Minibinder variants against a bacterial winged helix-turn-helix transcriptional regulator

Target, a winged helix-turn-helix transcriptional regulator: MTKSLVEKVYTYNKALSEPQRIKMMKIICSTEENTICVSDIARILNISQPAATKHLKILCDAGFIKRKRIGSNVFYTEDIATIEDYKKVLEYSFVQGFKPCRFGYDCDNCPYKETCA

Starting binder: GDDDDDDDDELFDRIMALMEQLNEDNVREMREQVAPFLREILETFPDRLSPRQIETIRRMIRLLEHDGNISVETLRMILVWAFFYMGFWRRRS

Computed backbone of the complex, before any changes:
């Protein structure tokens, strides 16, 4: 992916902005691969299957989980590479973004506009 | 071992409680709860944190305690990052 750091931060944070989706990540990450399907998520969180499907699609689209069909079942597992990228991108953003802006906070004229984090 | 796992579950529950309360109308009040939470993490788990993680948490605390304007999105980002960055979500018991 060649997305900018700003685009990554936006994409990741939107996907993880809903508390139910954080609970889903904990459930998926704390269980063995190929064991958690939408009905399990819906049951554990006490939400409808359509709601669970919507949340799971959002996490899949952002790359945090992978959807895998095995026989007649669809399972979800975490994508470690994406989770690790999220952690790095956010750390870089806070470390660099907490330093005083060397360019007067004029983002329209900033040479780092495309990669500012 | 078991003590670390119990602490991870407590931290997850506290993060989730804070995220569930958080909205655009209460950001100021919520930052007053989040900053002490981050300080507790630093004080309780220094050996589980890398120097980079410690620096990041300290900068977040400084932002929360000294910056007069912070968005709800930034505060939520801090909470979610803390959960994922510290690796607590990966512990399988």
């Amino acid at each position: 992916m060649t997305k900018s750091l700003v685009e990554k931060v936006y994409t990741y944070n939107k996907a993880l902005s809903e508390p139910q989706r954080i609970k889903m990540m904990k459930i998926i990450c704390s269980t063995e691969e190929n064991t958690i399907c939408v009905s399990d998520i819906a049951r554990i969180l006490n939400i409808s299957q359509p709601a669970a499907t919507k949340h799971l699609k959002i996490l899949c689209d952002a790359g945090f989980i992978k959807r895998k069909r095995i026989g007649s079942n669809v399972f979800y597992t975490e994508d470690i590479a994406t989770i690790e990228d999220y952690k790095k991108v956010l750390e870089y953003s806070f470390v660099q973004g907490f330093k005083p802006c060397r360019f007067g906070y004029d983002c329209d004229n900033c040479p780092y506009k495309e990669t500012c984090a | 071992g078991d003590d670390d796992d119990d602490d991870d579950d407590e931290l997850f529950d506290r993060i989730m409680a804070l995220m569930e309360q958080l909205n655009e109308d209460n950001v100021r009040e919520m930052r007053e709860q989040v900053a002490p939470f981050l300080r507790e993490i630093l004080e309780t788990f220094p050996d589980r944190l890398s120097p980079r993680q410690i620096e990041t948490i300290r900068r977040m605390i400084r932002l929360l305690e000294h910056d007069g304007n912070i968005s709800v999105e930034t505060l939520r980002m801090i909470l979610v990052w803390a959960f994922f960055y510290m690796g607590f979500w990966r512990r399988r018991s």

All structures and binding changes described here are computed predictions, not measurements.

Variant 1. Met60 to Leu changes a residue in binder helix 3 that rests against target Phe94. The prediction is a gain in affinity, and the mutation is kept. Leu60 still meets Phe94, binder Trp81 replaces Met77 against that ring, and binder Thr56 gains a hydrogen bond to target Glu91. The branched side chain may help by letting its neighbors settle differently.

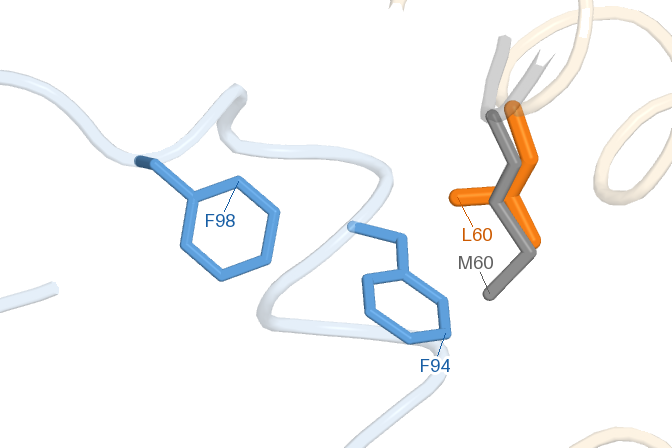
Met60 to Leu beside target Phe94 and Phe98, with the old side chain in gray, the new one in orange and target residues in blue. Throughout, dashed lines are the polar contacts of just the one model drawn; the description keeps to bonds found in a majority of the models.

Variant 2. Asp9 to Trp and Glu20 to Trp replace helix 1 residues that form salt bridges with target Lys26 and Lys23. Val80 to Phe and Phe84 to Trp enlarge helix 4 residues lying on a hydrophobic patch around target Leu16. Under these mutations the predicted interface becomes far weaker, and all are dropped. No reliable pose emerges. Crowding and lost charge pairing are plausible causes, but cannot be separated.

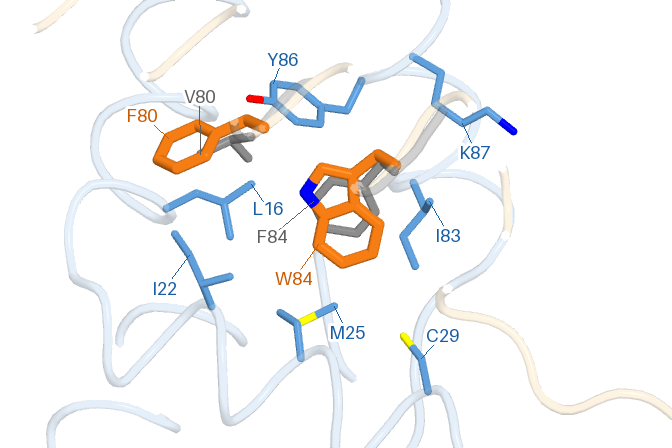
Phe84 to Trp and Val80 to Phe, with target Leu16, Ile22, Met25, Ile83 and Tyr86.

Variant 3. Trp89 to Tyr alters a residue in the binder's C-terminal loop that touches target Cys29, Ile80 and Ile83. For binding, the mutation is predicted to be unfavorable, and Trp89 stays. Tyrosine keeps only the Cys29 contact, suggesting that a single ring is too small to span this patch.

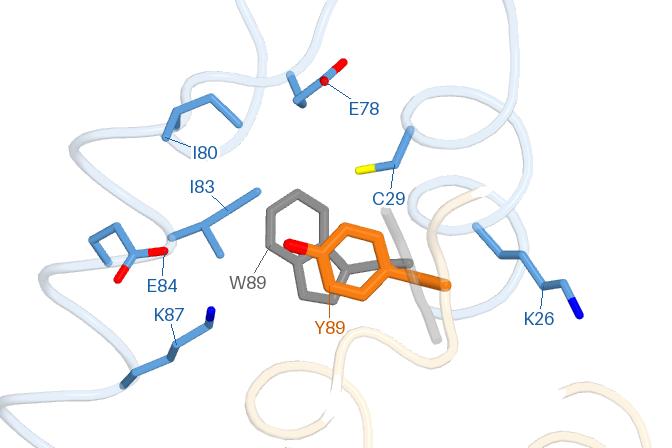
Trp89 to Tyr, with target residues including Cys29, Ile80 and Ile83.

Variant 4. Thr74 to Asn changes a helix 4 residue with no lasting target contact, and Arg91 to Gln changes a loop residue lying along target Cys29 through Glu32. The computed outcome is a complex about as stable as before, and neither is kept. Asn74 reaches target Phe98, while Gln91 only grazes target Thr31 and Glu32, so gains and losses may cancel.

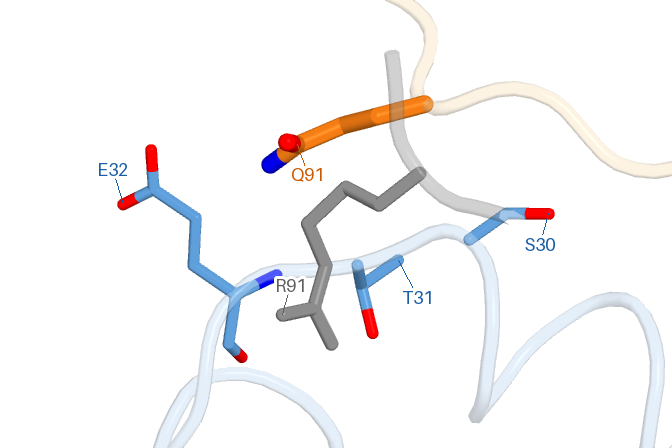
Arg91 to Gln near target Ser30, Thr31 and Glu32, with the old binder overlaid on the new pose.

Variant 5. Phe88 to Leu shrinks a loop residue that only brushes target Lys26. Binding is expected to increase relative to the best design so far, and Leu88 is carried forward. Its backbone now hydrogen-bonds to Lys26, which loses its salt bridge with binder Asp9. The smaller side chain may let the loop lie more comfortably against the target.

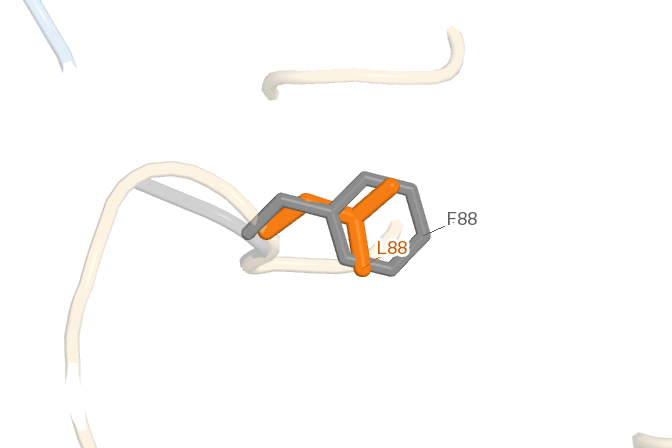
Phe88 to Leu, with no target residue near enough to draw.

Variant 6. Arg91 to Leu replaces a loop residue now resting on target Ser30. The prediction is a loss in affinity, so Arg91 stays. Leucine makes no lasting contact, although binder Leu63 picks up target Phe98. A long polar side chain probably suits this edge better, consistent with glutamine being tolerated in variant 4.

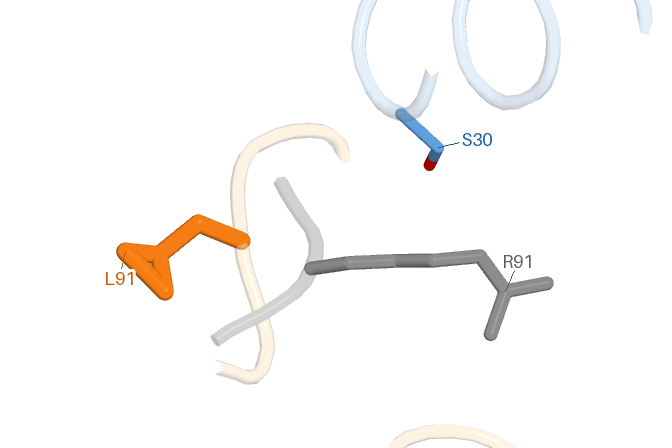
Arg91 to Leu beside target Ser30.

Variant 7. Trp81 to Tyr and Tyr85 to His both fall in helix 4, where Trp81 lies against target Leu90 and Phe94 and Tyr85 skims target Lys87. Under this pair the modelled interface becomes stronger, and both are kept. Tyr81 retains the hydrophobic contacts and hydrogen-bonds to target Glu91, while His85 settles against Lys87. The smaller polar rings may fit this partly charged surface better, though either could account for the gain.

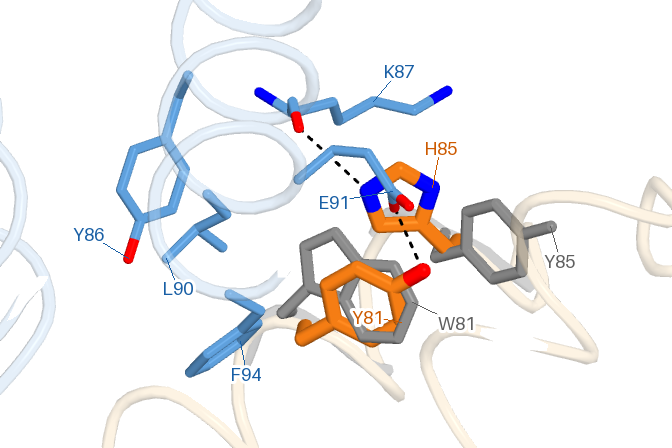
Trp81 to Tyr and Tyr85 to His, with target Tyr86, Lys87, Leu90, Glu91 and Phe94.

Variant 8. Thr56 to Lys changes the helix 3 residue that hydrogen-bonds to target Glu91 and touches Phe94. Phe83 to Met changes a helix 4 residue against target Ile22 and Lys26. The pair is predicted to be strongly unfavorable and is dropped. Lys56 forms a salt bridge with Glu91 but leaves Phe94, Met83 keeps only Ile22, and binder Tyr81 loses target Leu90. The new charge pair apparently cannot make up for the lost packing.

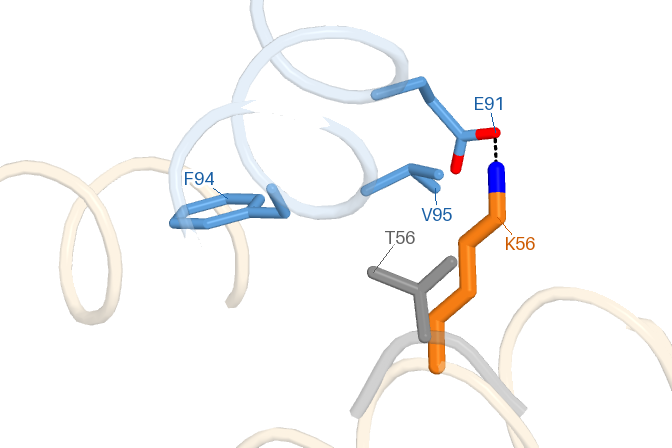
Thr56 to Lys, with target Glu91, Phe94 and Val95.

Variant 9. Leu63 to Ile alters a helix 3 residue that currently has no stable contact with the target. The computed outcome leaves the complex essentially unchanged, and Leu63 stays. Isoleucine makes no stable contact either, which probably explains why its different branching matters little.

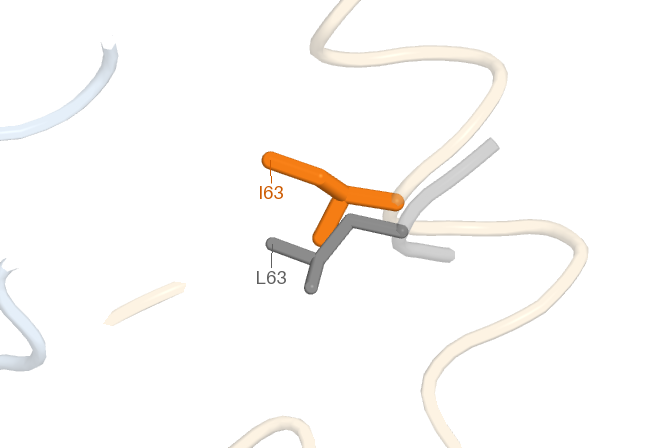
Leu63 to Ile, with no target residue within drawing range.

Variant 10. Asp2 to Glu lengthens a residue at the start of helix 1 that does not engage the target. Binding is expected to stay level with the best design so far, and the mutation is not kept. Glutamate preserves the charge and likewise finds no partner.

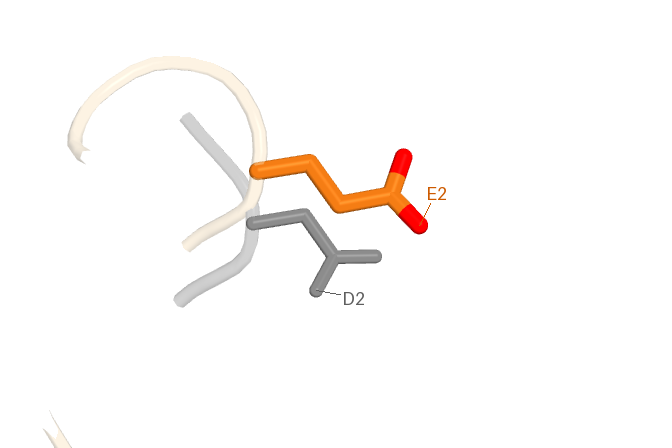
Asp2 to Glu, with no target residue close enough to show.

Variant 11. Asp3 to Gln and Met16 to Ile in helix 1 come with Thr56 to Ile in helix 3 and Arg76 to Ile in helix 4. Asp3 has no target partner, Met16 touches target Pro19, Ile22 and Lys23, and Thr56 and Arg76 hydrogen-bond to target Glu91 and the Ser17 backbone, respectively. The prediction is a gain in affinity, and all four are kept. Ile16 holds the same contacts, while Ile56 and Ile76 lean on Glu91 and Ser17 without hydrogen bonds. Binder Met19 gains target Pro19, and binder Leu60 gains target Phe98. Compact hydrophobic packing may outweigh the lost bonds, but no single mutation can be credited.

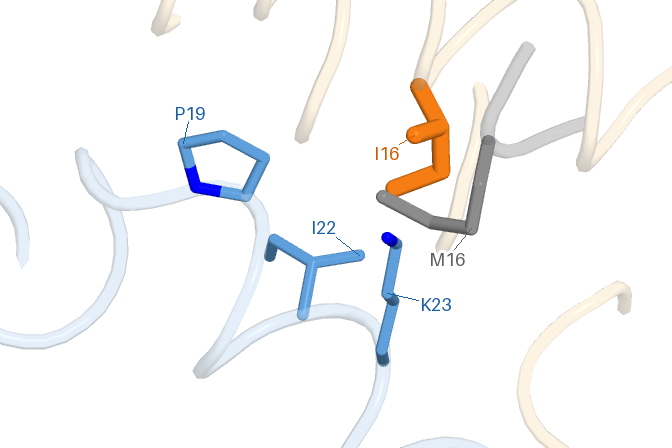
Met16 to Ile, with target Pro19, Ile22 and Lys23.

Variant 12. Phe12 to Leu in helix 1 and Gln53 to Ser in helix 3 accompany Glu73 to Gln and Phe84 to Leu in helix 4. Phe12 touches target Lys23 and Lys26, Phe84 covers target Leu16, Ile83, Tyr86 and Lys87, and the other two make little or no contact. Under these mutations the predicted interface becomes stronger, and all are carried forward. Leu12 keeps Lys26, Leu84 keeps Tyr86 and Lys87, and new hydrogen bonds join binder His85 to the Lys87 backbone and the binder's Arg90 backbone to Lys26. Smaller side chains may let the end of helix 4 and the loop seat better.

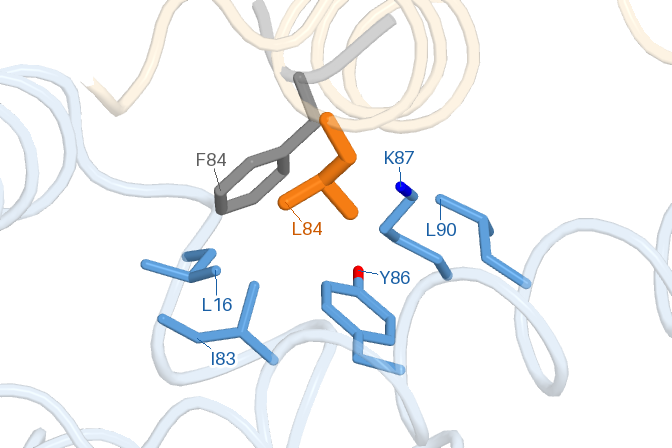
Phe84 to Leu, with target Leu16, Ile83, Tyr86, Lys87 and Leu90.

Variant 13. Tyr81 to Lys replaces the helix 4 ring that lies across target Leu90, Glu91 and Phe94. The mutation is predicted to be highly unfavorable and is dropped. The binder can no longer be placed with confidence. Despite the nearby glutamate, this site probably needs a broad ring and tolerates a buried charge poorly.

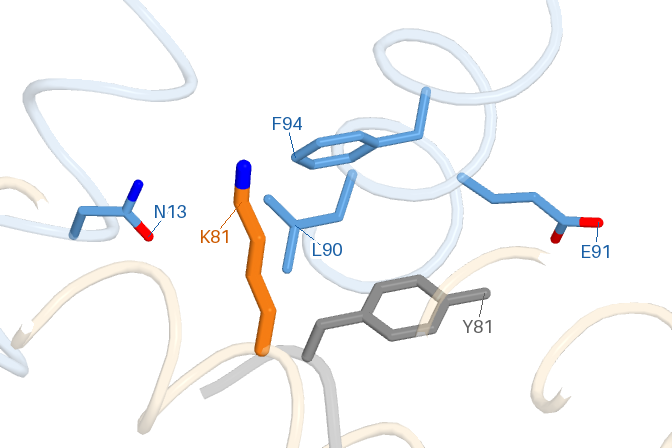
Tyr81 to Lys, with target Asn13, Leu90, Glu91 and Phe94.

Variant 14. Leu12 to Met changes a helix 1 contact with target Lys26, and Leu60 to Tyr changes a helix 3 contact with target Phe94 and Phe98. The computed outcome is a less stable complex, so both leucines stay. Met12 still touches Lys26, but Phe98 loses contact with binder positions 59 and 60. That points to a poor fit for the larger tyrosine, although its effect is not isolated.

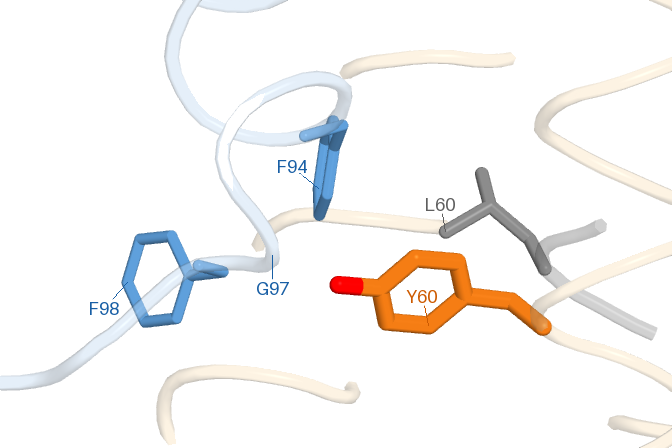
Leu60 to Tyr, with target Phe94, Gly97 and Phe98.

Variant 15. Leu84 to Gln alters the helix 4 residue against target Tyr86 and Lys87. Binding is expected to fall sharply relative to the best design so far, and Leu84 stays. There is no dependable pose from which to read contacts. Because the two side chains are similar in size, the likely cost is placing a polar amide in a hydrophobic site.

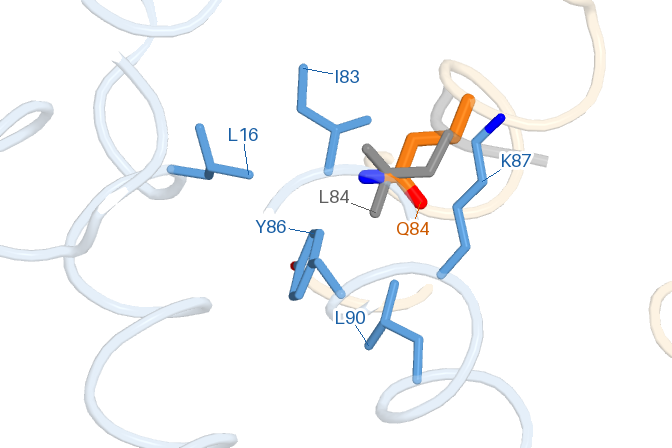
Leu84 to Gln, with target Leu16, Ile83, Tyr86, Lys87 and Leu90.

Variant 16. Arg52 to Tyr, Glu55 to Leu and Ile56 to Glu in helix 3 come with Trp89 to Val in the loop. Arg52 forms a salt bridge with target Glu91, which Ile56 also touches. Glu55 has no target partner, and Trp89 covers target Cys29, Ile80 and Ile83. The prediction is a large loss in affinity, and none is kept. The pose shifts, Tyr52 trades the salt bridge for a hydrogen bond, Glu56 puts a negative charge beside Glu91, and Val89 scarcely reaches Ile83. Repulsion and lost loop packing probably both contribute.

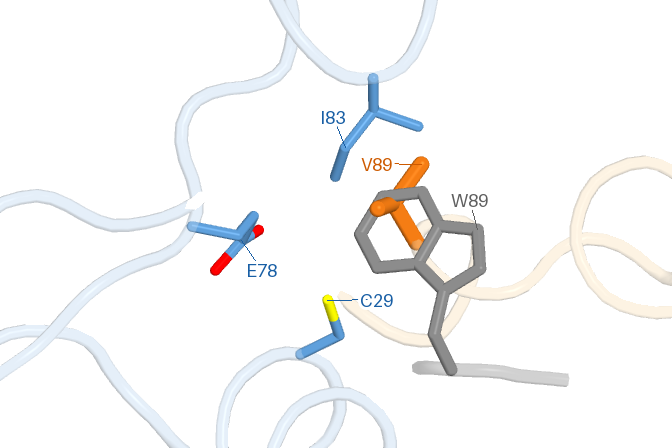
Trp89 to Val near target Cys29, Glu78 and Ile83, with the old binder overlaid on the new pose.

Variant 17. Ala17 to Ser in helix 1, Arg62 to Glu and Glu65 to Arg in helix 3, and Trp89 to His in the loop come together. Trp89 lies on its hydrophobic patch, Arg62 grazes target Cys116, and the others make no lasting contact. Under these mutations the modelled interface becomes weaker, and all are dropped. The binder shifts, His89 leaves the patch, and binder Leu88 loses its backbone hydrogen bond to target Lys26. Losing tryptophan is the likeliest cause, given variant 3.

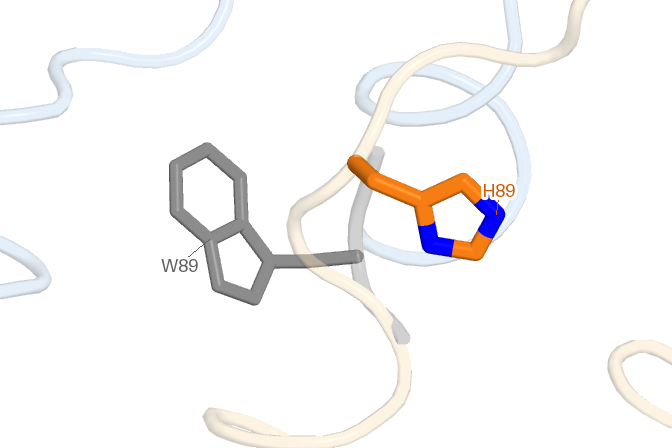
Trp89 to His, with the old binder overlaid on the new pose and no target residue near enough to draw.

Variant 18. Arg62 to Gln removes a helix 3 charge in marginal contact with target Cys116. It is predicted to have no real effect and is not kept. Glutamine does not engage the target, suggesting that the original contact contributes little.

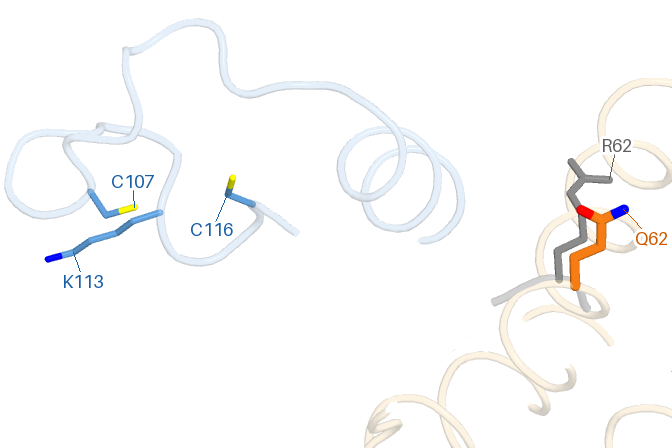
Arg62 to Gln, with target Cys107, Lys113 and Cys116.

Variant 19. Leu60 to Met restores the starting residue at the helix 3 site against target Phe94 and Phe98. Arg90 to Lys changes a loop residue whose backbone hydrogen-bonds to target Lys26. The computed outcome is a complex of about the same stability, and neither is kept. Met60 loses Phe98, while Lys90 preserves the backbone bond. Leucine's advantage in variant 1 may depend on its surroundings, or Lys90 may offset its loss.

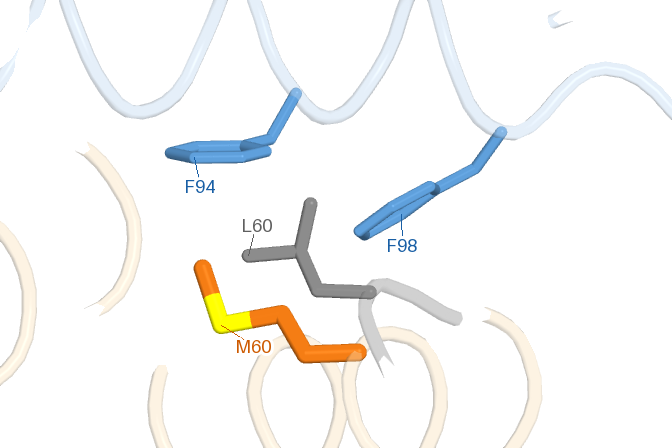
Leu60 to Met, with target Phe94 and Phe98.

The best design overall is variant 12, which also carries the mutations from variants 1, 5, 7 and 11. Its interface is modelled with confidence, and it is predicted to bind far better than the starting binder.

Final binder: GDQDDDDDDELLDRIIALMEQLNEDNVREMREQVAPFLREILETFPDRLSPRSIEIIRRLIRLLEHDGNISVQTLIMILVYAFLHMGLWRRRS

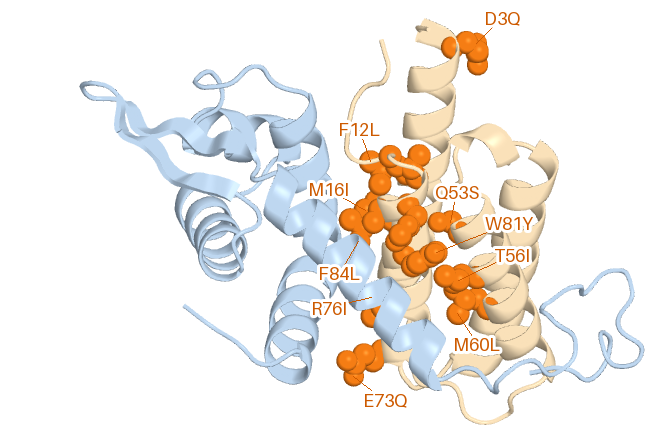
The final complex, with the target in pale blue, the binder in pale orange and side chains that differ from the start as orange spheres.

The predictions favor a hydrophobic face on binder helix 4, with Met77, Ile78, Val80, Tyr81, Phe83 and Leu84 covering target Leu16, Ile22, Tyr86, Leu90 and Phe94. Single mutations give the clearest guidance: an aromatic ring at binder position 81, a nonpolar side chain at 84, leucine over phenylalanine at 88, tryptophan at 89 to span target Cys29, Ile80 and Ile83, and arginine over leucine at 91.

Around that core, the predictions favor compact leucines or isoleucines at binder positions 12, 16, 56, 60 and 76, though this evidence comes mostly from combined mutations. Complementary charges line the edges, with binder Asp9 and Glu20 facing target Lys26 and Lys23, and binder Arg52 facing target Glu91. Changes to avoid are lysine at 81, glutamine at 84 and smaller residues at 89. Less certainly, the predictions also disfavor extra bulk at 80 and 84, tyrosine at 60 and a charge of either sign at 56.